The target is glutathione peroxidase from Rhodobacterales.

Target sequence: MTLSRRFILGSLCAAAAFTASAGGNSPLPRVSFVNADGGMHDSADWAGHPVLVINSASRCGFTPQYDAMQAVYDAYADRGLIVLAVPSDDFRQELSSIDEVKEFCELNFNLTLPMTDITHVKGPEAHPFYQWLAADHGFVPQWNFNKVLIGADGLVKGTWGSTTKPNSRQIIDLIEAELTT

Starting nanobody, numbered sequentially along its chain: QVQLQESGGGLVQAGGSLRLSCTTSGRILSRYDMSWFRQAPGEEREFVGAIISDDGSTYYADSVKGRFTISRDNAKNTFYLQMNSLKTEDTAVYYCAASLVFDPETGRIRVNYWGQGTQVTVSS

Folding the sequences together gives this model.
Amino acid sequence: MTLSRRFILGSLCAAAAFTASAGGNSPLPRVSFVNADGGMHDSADWAGHPVLVINSASRCGFTPQYDAMQAVYDAYADRGLIVLAVPSDDFRQELSSIDEVKEFCELNFNLTLPMTDITHVKGPEAHPFYQWLAADHGFVPQWNFNKVLIGADGLVKGTWGSTTKPNSRQIIDLIEAELTT
Amino acid sequence: QVQLQESGGGLVQAGGSLRLSCTTSGRILSRYDMSWFRQAPGEEREFVGAIISDDGSTYYADSVKGRFTISRDNAKNTFYLQMNSLKTEDTAVYYCAASLVFDPETGRIRVNYWGQGTQVTVSS
Repeated sequence: MTLSRRFILGSLCAAAAFTASAGGNSPLPRVSFVNADGGMHDSADWAGHPVLVINSASRCGFTPQYDAMQAVYDAYADRGLIVLAVPSDDFRQELSSIDEVKEFCELNFNLTLPMTDITHVKGPEAHPFYQWLAADHGFVPQWNFNKVLIGADGLVKGTWGSTTKPNSRQIIDLIEAELTT
Repeated sequence: QVQLQESGGGLVQAGGSLRLSCTTSGRILSRYDMSWFRQAPGEEREFVGAIISDDGSTYYADSVKGRFTISRDNAKNTFYLQMNSLKTEDTAVYYCAASLVFDPETGRIRVNYWGQGTQVTVSS
């Protein structure tokens, strides 16, 4: 019994196992967003569900992507996909208040998908969700309408910039894969 | 609720023309790629053509290229198929379809919503 511990510690397996777990792909921590309608979007409710998170702005040239976001939500919400829009003024293209954002989204896009209060997505004041993405995954939104897919296991499955539509083939294929498992 | 309603089908002589319409509900034309399919009796449903929602690019099956034209009018929530130089082999039930994704390279399409269909009959 005591001799086997010496040989196990002298083996190379322990060092390899620790290096294999040292990657930056940590699971999503417990985070909470303020809901646009009051209350909270709590990541504890995301367990077992893939989550598509998109930072947004009302005055951005990519704002027509709200239609694609809503279409993805309509197609997959009943199958367990969570879609969350995160309005932000960090790129100086959002309206002054969440009430104005809600009105804009309703009048122009008839949106019903879940939405947070206006939130910081980059820099020292970034919401903990985006701080975690920056620290552990090297991802910081470079503009409005950046996308992050969190798998049902809480791991990042993909990130995309503004020019990739929420309903792009690559995003839909990953959503479908997450909903099948 | 998504609704797709085809109209404009009927009987036409070979070499003639016919225009199909698909009336859509809500913001369907802003949210989905639109396509036409057709099905002859005893055959599988086949792709006819599509229009991509964001840039209006159109794609056609080889059997209809140069004869059929797809267009849309977003203000009227209407999607069209103009069929010219009709042949007897164009006889089928024609379906309007809406998809989140259309793959023009493979022609593979995940149809999310189907219309009820409209009969087109081309007589010789």

Every structure and every effect on binding described here is a computed prediction, not a measurement.

## Trial 1: L100F

Q: What happens when L100F puts an aromatic ring into the binder's CDR3?

A: Predicted binding is weaker, so the starting sequence remains the working design. L100 rests against A71 on a target helix, and its backbone hydrogen-bonds to target N167. The model cannot place the variant reliably, perhaps because the ring is too bulky for this spot.

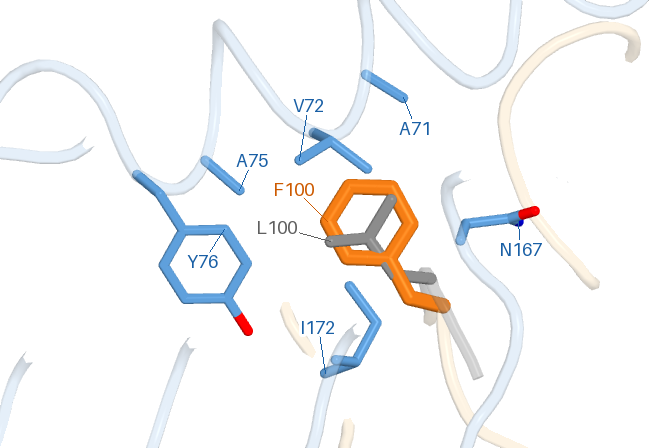
L100F overlaid on the earlier pose near target A71, A75 and N167, with the old side chain gray, the new one orange and target residues blue. Dashes in these pictures mark polar contacts in a single prediction; the discussion ignores those that don't recur across predictions.

## Trial 2: Y32F

Q: How does the binder respond to Y32F, which removes a hydroxyl in CDR1?

A: It is less likely to bind, by the model, and Y32 stays. The tyrosine lies against target A71. Phenylalanine keeps the ring yet yields no dependable pose, suggesting that the hydroxyl matters, although that contact does not explain why.

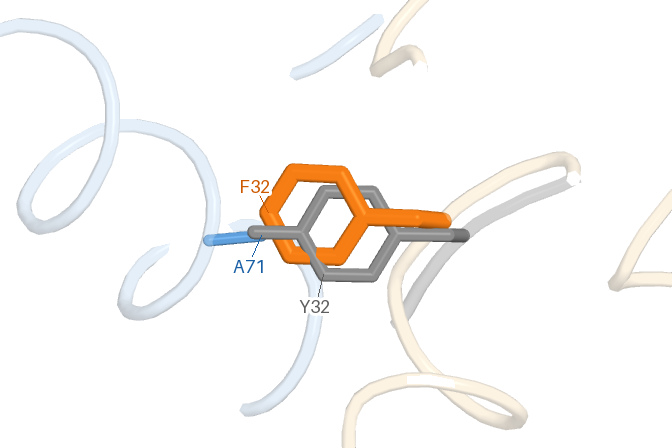
Y32F beside target A71.

## Trial 3: R27N and R31M

Q: What if R27N and R31M neutralize two CDR1 arginines?

A: The pair is predicted to be damaging and is dropped. Both arginines form salt bridges with target D67. R27 also leans on target F109 and hydrogen-bonds to the backbone of target N108, while R31 bonds to the backbone of F109. The variant has no trustworthy placement, plausibly because neutral side chains cannot replace the salt bridges.

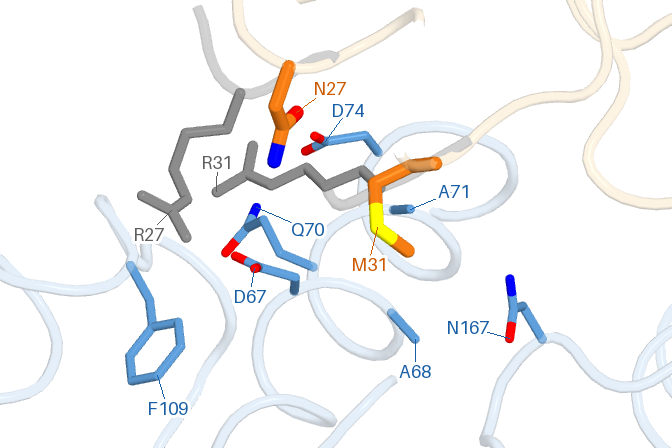
R27N and R31M near target D67, Q70, A71 and F109.

## Trial 4: I28T and G107S

Q: What comes of adding hydroxyls through I28T in CDR1 and G107S in CDR3?

A: Predicted binding is stronger, and both substitutions enter the working design. Neither position touches the target consistently, before or after, but binder L100 gains contact with target A75. An indirect effect on loop shape is possible, though neither substitution can be credited alone.

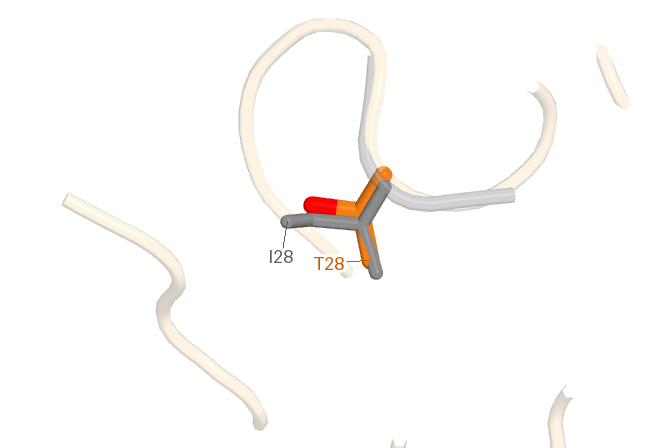
I28T, with no target residue near enough to draw.

## Trial 5: R27S and N112D

Q: How does R27S in CDR1 fare alongside N112D in CDR3?

A: Predicted binding is much weaker, so neither is kept. Serine gives up R27's salt bridge to target D67, and aspartate adds a charge where N112 only grazed target A75. Either could be why the model finds no convincing complex.

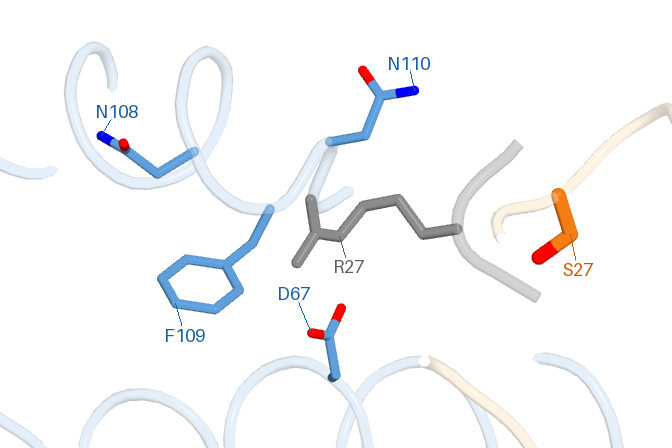
R27S superimposed on the earlier pose, with target D67, N108, F109 and N110.

## Trial 6: S30K and Y32F

Q: What does pairing S30K with Y32F do in CDR1?

A: The model makes this variant far less likely to bind, and it is set aside. S30 just brushes target D67, so a lysine might seem a natural partner for that acid, but no reliable pose emerges. Y32F was already unfavorable alone, leaving the lysine's share unclear.

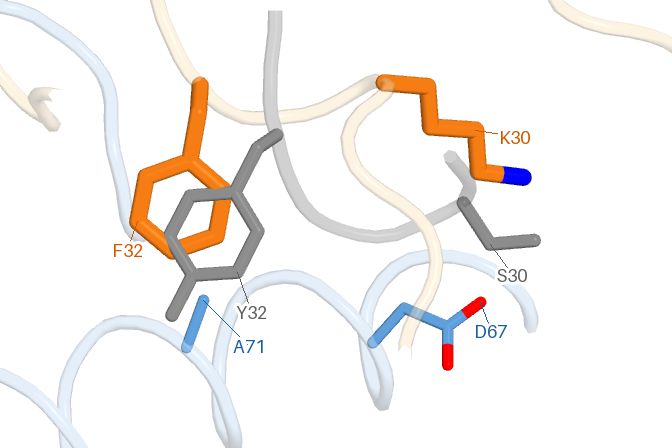
S30K and Y32F near target D67 and A71.

## Trial 7: R31K and L100T

Q: What follows from R31K in CDR1 with L100T in CDR3?

A: The combination is predicted to be highly damaging and is discarded. Lysine keeps the charge but may not reproduce R31's simultaneous bonds to target D67 and the F109 backbone. Threonine offers less nonpolar surface than L100, which now lies against target A71, A75 and Y76. Without a dependable structure, both explanations remain inferences.

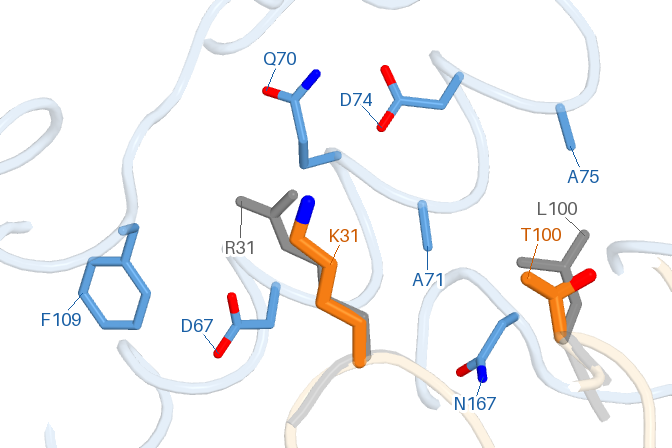
R31K and L100T placed on the earlier pose, near target D67, A71, A75, F109 and N167.

## Trial 8: R31V and Y32V

Q: What if R31V and Y32V put two valines into CDR1?

A: Predicted binding weakens, and the working design stands. V31 touches target D67 and A68 and makes a backbone hydrogen bond to target N167, but lacks arginine's salt bridge. V32 loses the tyrosine's contact with target A71. The binder shifts, and its R27 finds a salt bridge with target D74, apparently too little compensation.

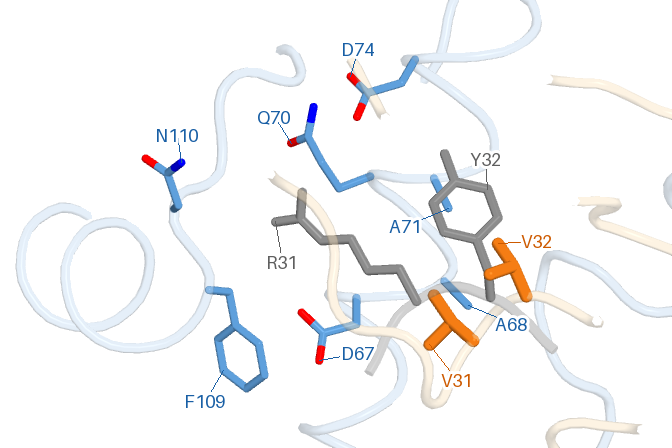
R31V and Y32V near target D67, A68, A71 and D74.

## Trial 9: D54S and T106G

Q: How do the smaller residues from D54S in CDR2 and T106G in CDR3 perform?

A: They are predicted to be advantageous together, and both are carried forward. S54 hydrogen-bonds to target K165 in place of D54's salt bridge, while G106 gives up a glancing contact with target R169. Binder R108 also no longer sits as close to the like-charged R169. Reduced repulsion may explain the gain, but the trial does not separate the substitutions.

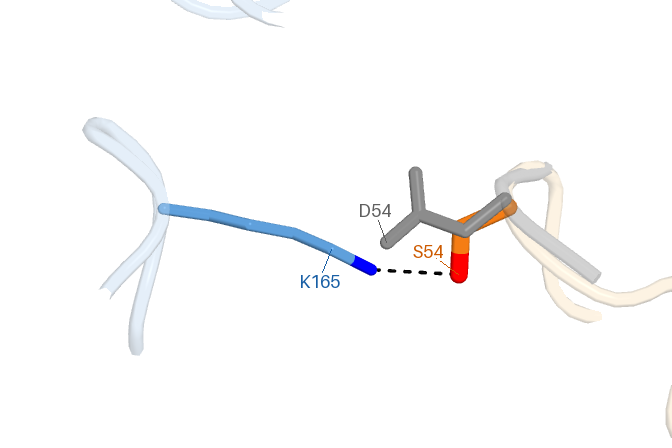
D54S beside target K165.

## Trial 10: D103Q and R108Y

Q: What results when D103Q and R108Y remove opposite charges from CDR3?

A: Predicted binding falls sharply, so both are rejected. D103 forms a salt bridge with target R169, which R108 scarcely reaches. The model cannot settle on a pose for the variant. Losing the bridge is a plausible cause, though the bulky tyrosine may contribute.

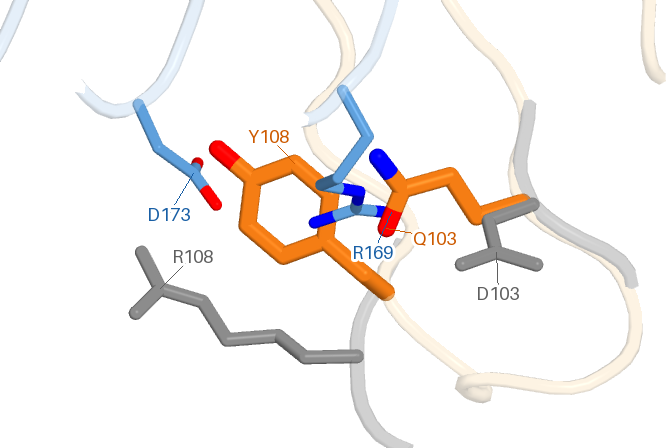
D103Q and R108Y overlaid on the earlier pose, with target R169 and D173.

## Trial 11: L100A and D103H

Q: What is the effect of L100A and D103H in CDR3?

A: The binder is much less likely to bind, by the model, and neither is retained. L100 touches target A71, V72, A75 and Y76, whereas alanine reaches only A71, keeping the backbone bond to target N167. H103 still rests on target R169, but without a salt bridge. New contacts, including a hydrogen bond from binder Y32 to target D74, seem unable to offset these losses.

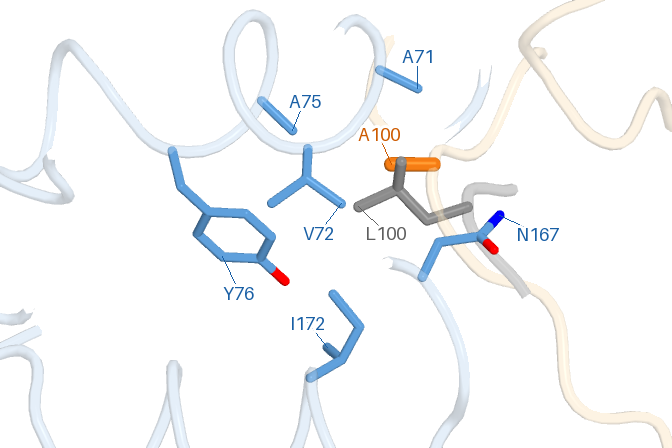
L100A among target A71, V72, A75, Y76, N167 and I172.

## Trial 12: Y32F and S54D

Q: What if Y32F in CDR1 accompanies S54D, restoring the CDR2 aspartate?

A: This is predicted to be very damaging, so Y32 and S54 remain. They contact target A71 and K165 respectively, and the variant's pose is too uncertain to show whether the old K165 salt bridge returns. Y32F again appears in a setback, though S54D may add to it.

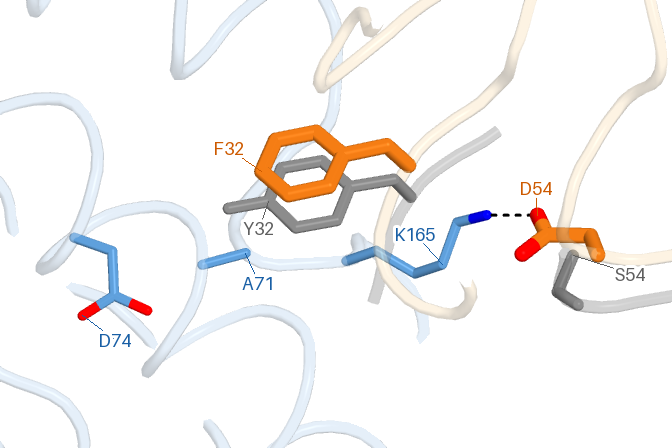
Y32F and S54D with target A71, D74 and K165.

## Trial 13: R27A and R31Q

Q: How does CDR1 do with R27A and R31Q?

A: Predicted binding is weaker, and the arginines stay. A27 makes no lasting contact. Q31 sits against target D67 and A68 and bonds through its backbone to target N167, while binder L100 loses its own bond there. CDR3 gains packing against target I172, but losing both salt bridges to D67 probably outweighs that.

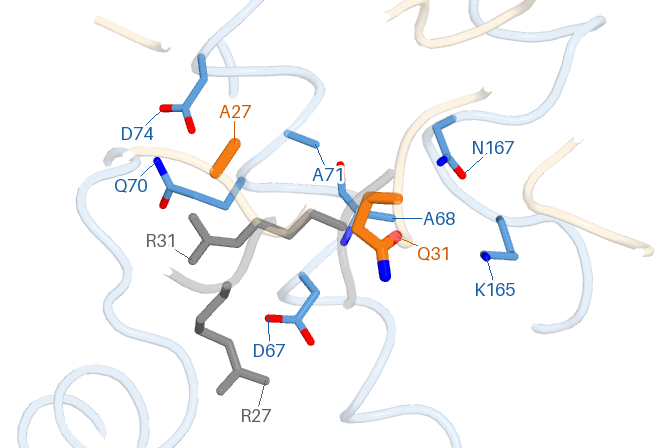
R27A and R31Q near target D67, A68 and N167.

## Trial 14: R31N and V101Q

Q: What do the amides from R31N in CDR1 and V101Q in CDR3 bring?

A: They bring far weaker predicted binding and are not adopted. Asparagine lacks the charge that R31 pairs with target D67. Glutamine adds polarity where V101 lightly meets target N167, R169 and I172. No credible pose is available to show which matters more.

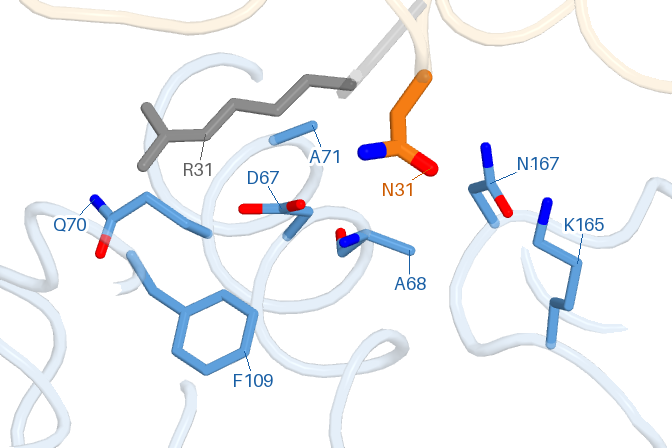
R31N near target D67, Q70 and F109.

## Trial 15: R31N and R110G

Q: And if R31N is paired with R110G in CDR3?

A: By the model, binding is far less likely, and the working design is unchanged. N31 trades arginine's salt bridge to target D67 for contact with target A68 and a backbone bond to target N167. Glycine removes R110's like-charge encounter with target R169, but also its salt bridge to target D173. The binder moves and its R27 loses D67 too, so lost charge pairing is a likely cause.

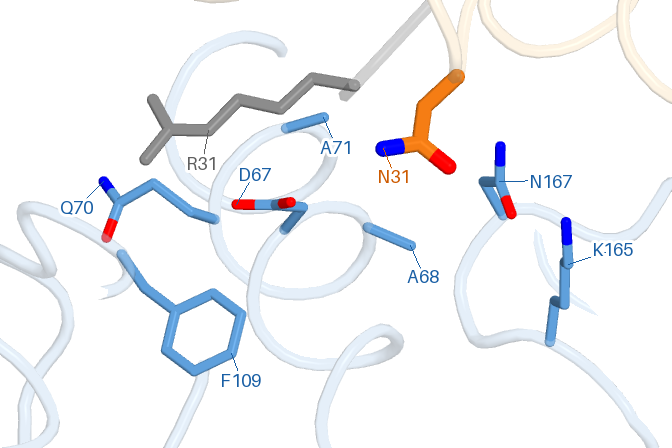
R31N near target D67, A68 and N167.

## Trial 16: R108D

Q: What happens when R108D reverses a charge in CDR3?

A: Predicted binding is stronger, and the substitution joins the working design. R108 only skimmed target R169, whereas D108 forms a salt bridge with it. Binder V101 gains contact with target I172, binder L100 exchanges packing on target Y76 for N167, and binder S54 loses its bond to target K165. This lone substitution earns the credit, probably through charge complementarity.

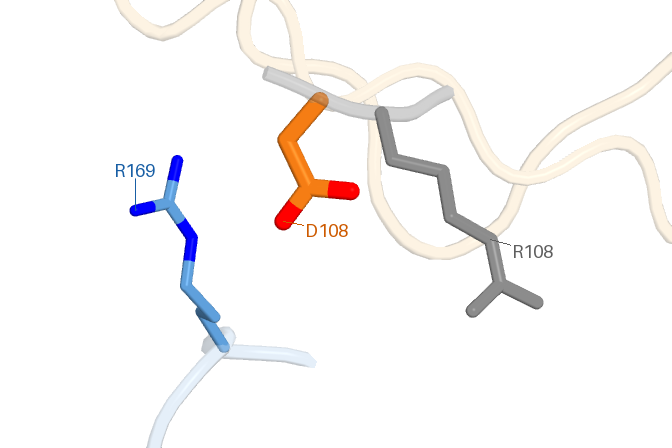
R108D beside target R169.

## The resulting design

The best design overall is: QVQLQESGGGLVQAGGSLRLSCTTSGRTLSRYDMSWFRQAPGEEREFVGAIISSDGSTYYADSVKGRFTISRDNAKNTFYLQMNSLKTEDTAVYYCAASLVFDPEGSDIRVNYWGQGTQVTVSS

It carries I28T, D54S, T106G, G107S and R108D. Its predicted binding is much stronger than the starting design's, and the modelled interface has moderate confidence.

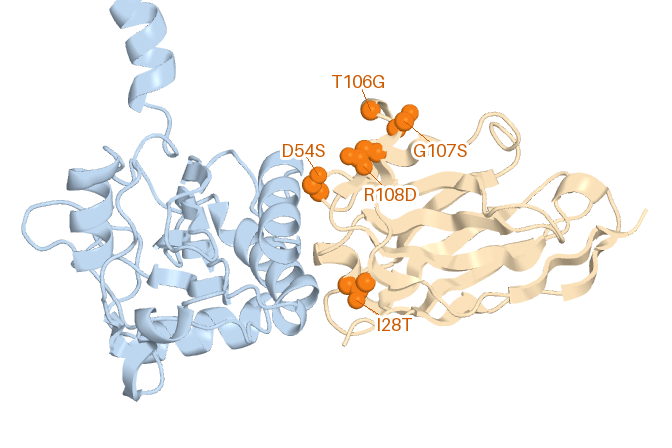
The whole final complex, with the target pale blue, the binder pale orange and side chains that differ from the start as orange spheres.

## What this target wants

In CDR1, the predictions favor arginines at 27 and 31, which pair with target D67 and bond to the backbone of target N108 and F109, with R31 also reaching target D74. Against target A71, they favor tyrosine at binder position 32 and a medium-sized aliphatic side chain, leucine, at 100. Binder V101 adds nonpolar contact with target I172.

Near target R169, the predictions favor an acid, most clearly at binder position 108. They also support keeping binder D103, although it is not among the final design's steady contacts, and binder R110, which pairs with target D173. Both were changed only in pairs, as were R27, R31 and V101, so their individual roles are less certain.

The predictions argue against replacing the CDR1 arginines, removing the hydroxyl of Y32, enlarging or shrinking L100, or leaving a positive charge at binder position 108 beside target R169.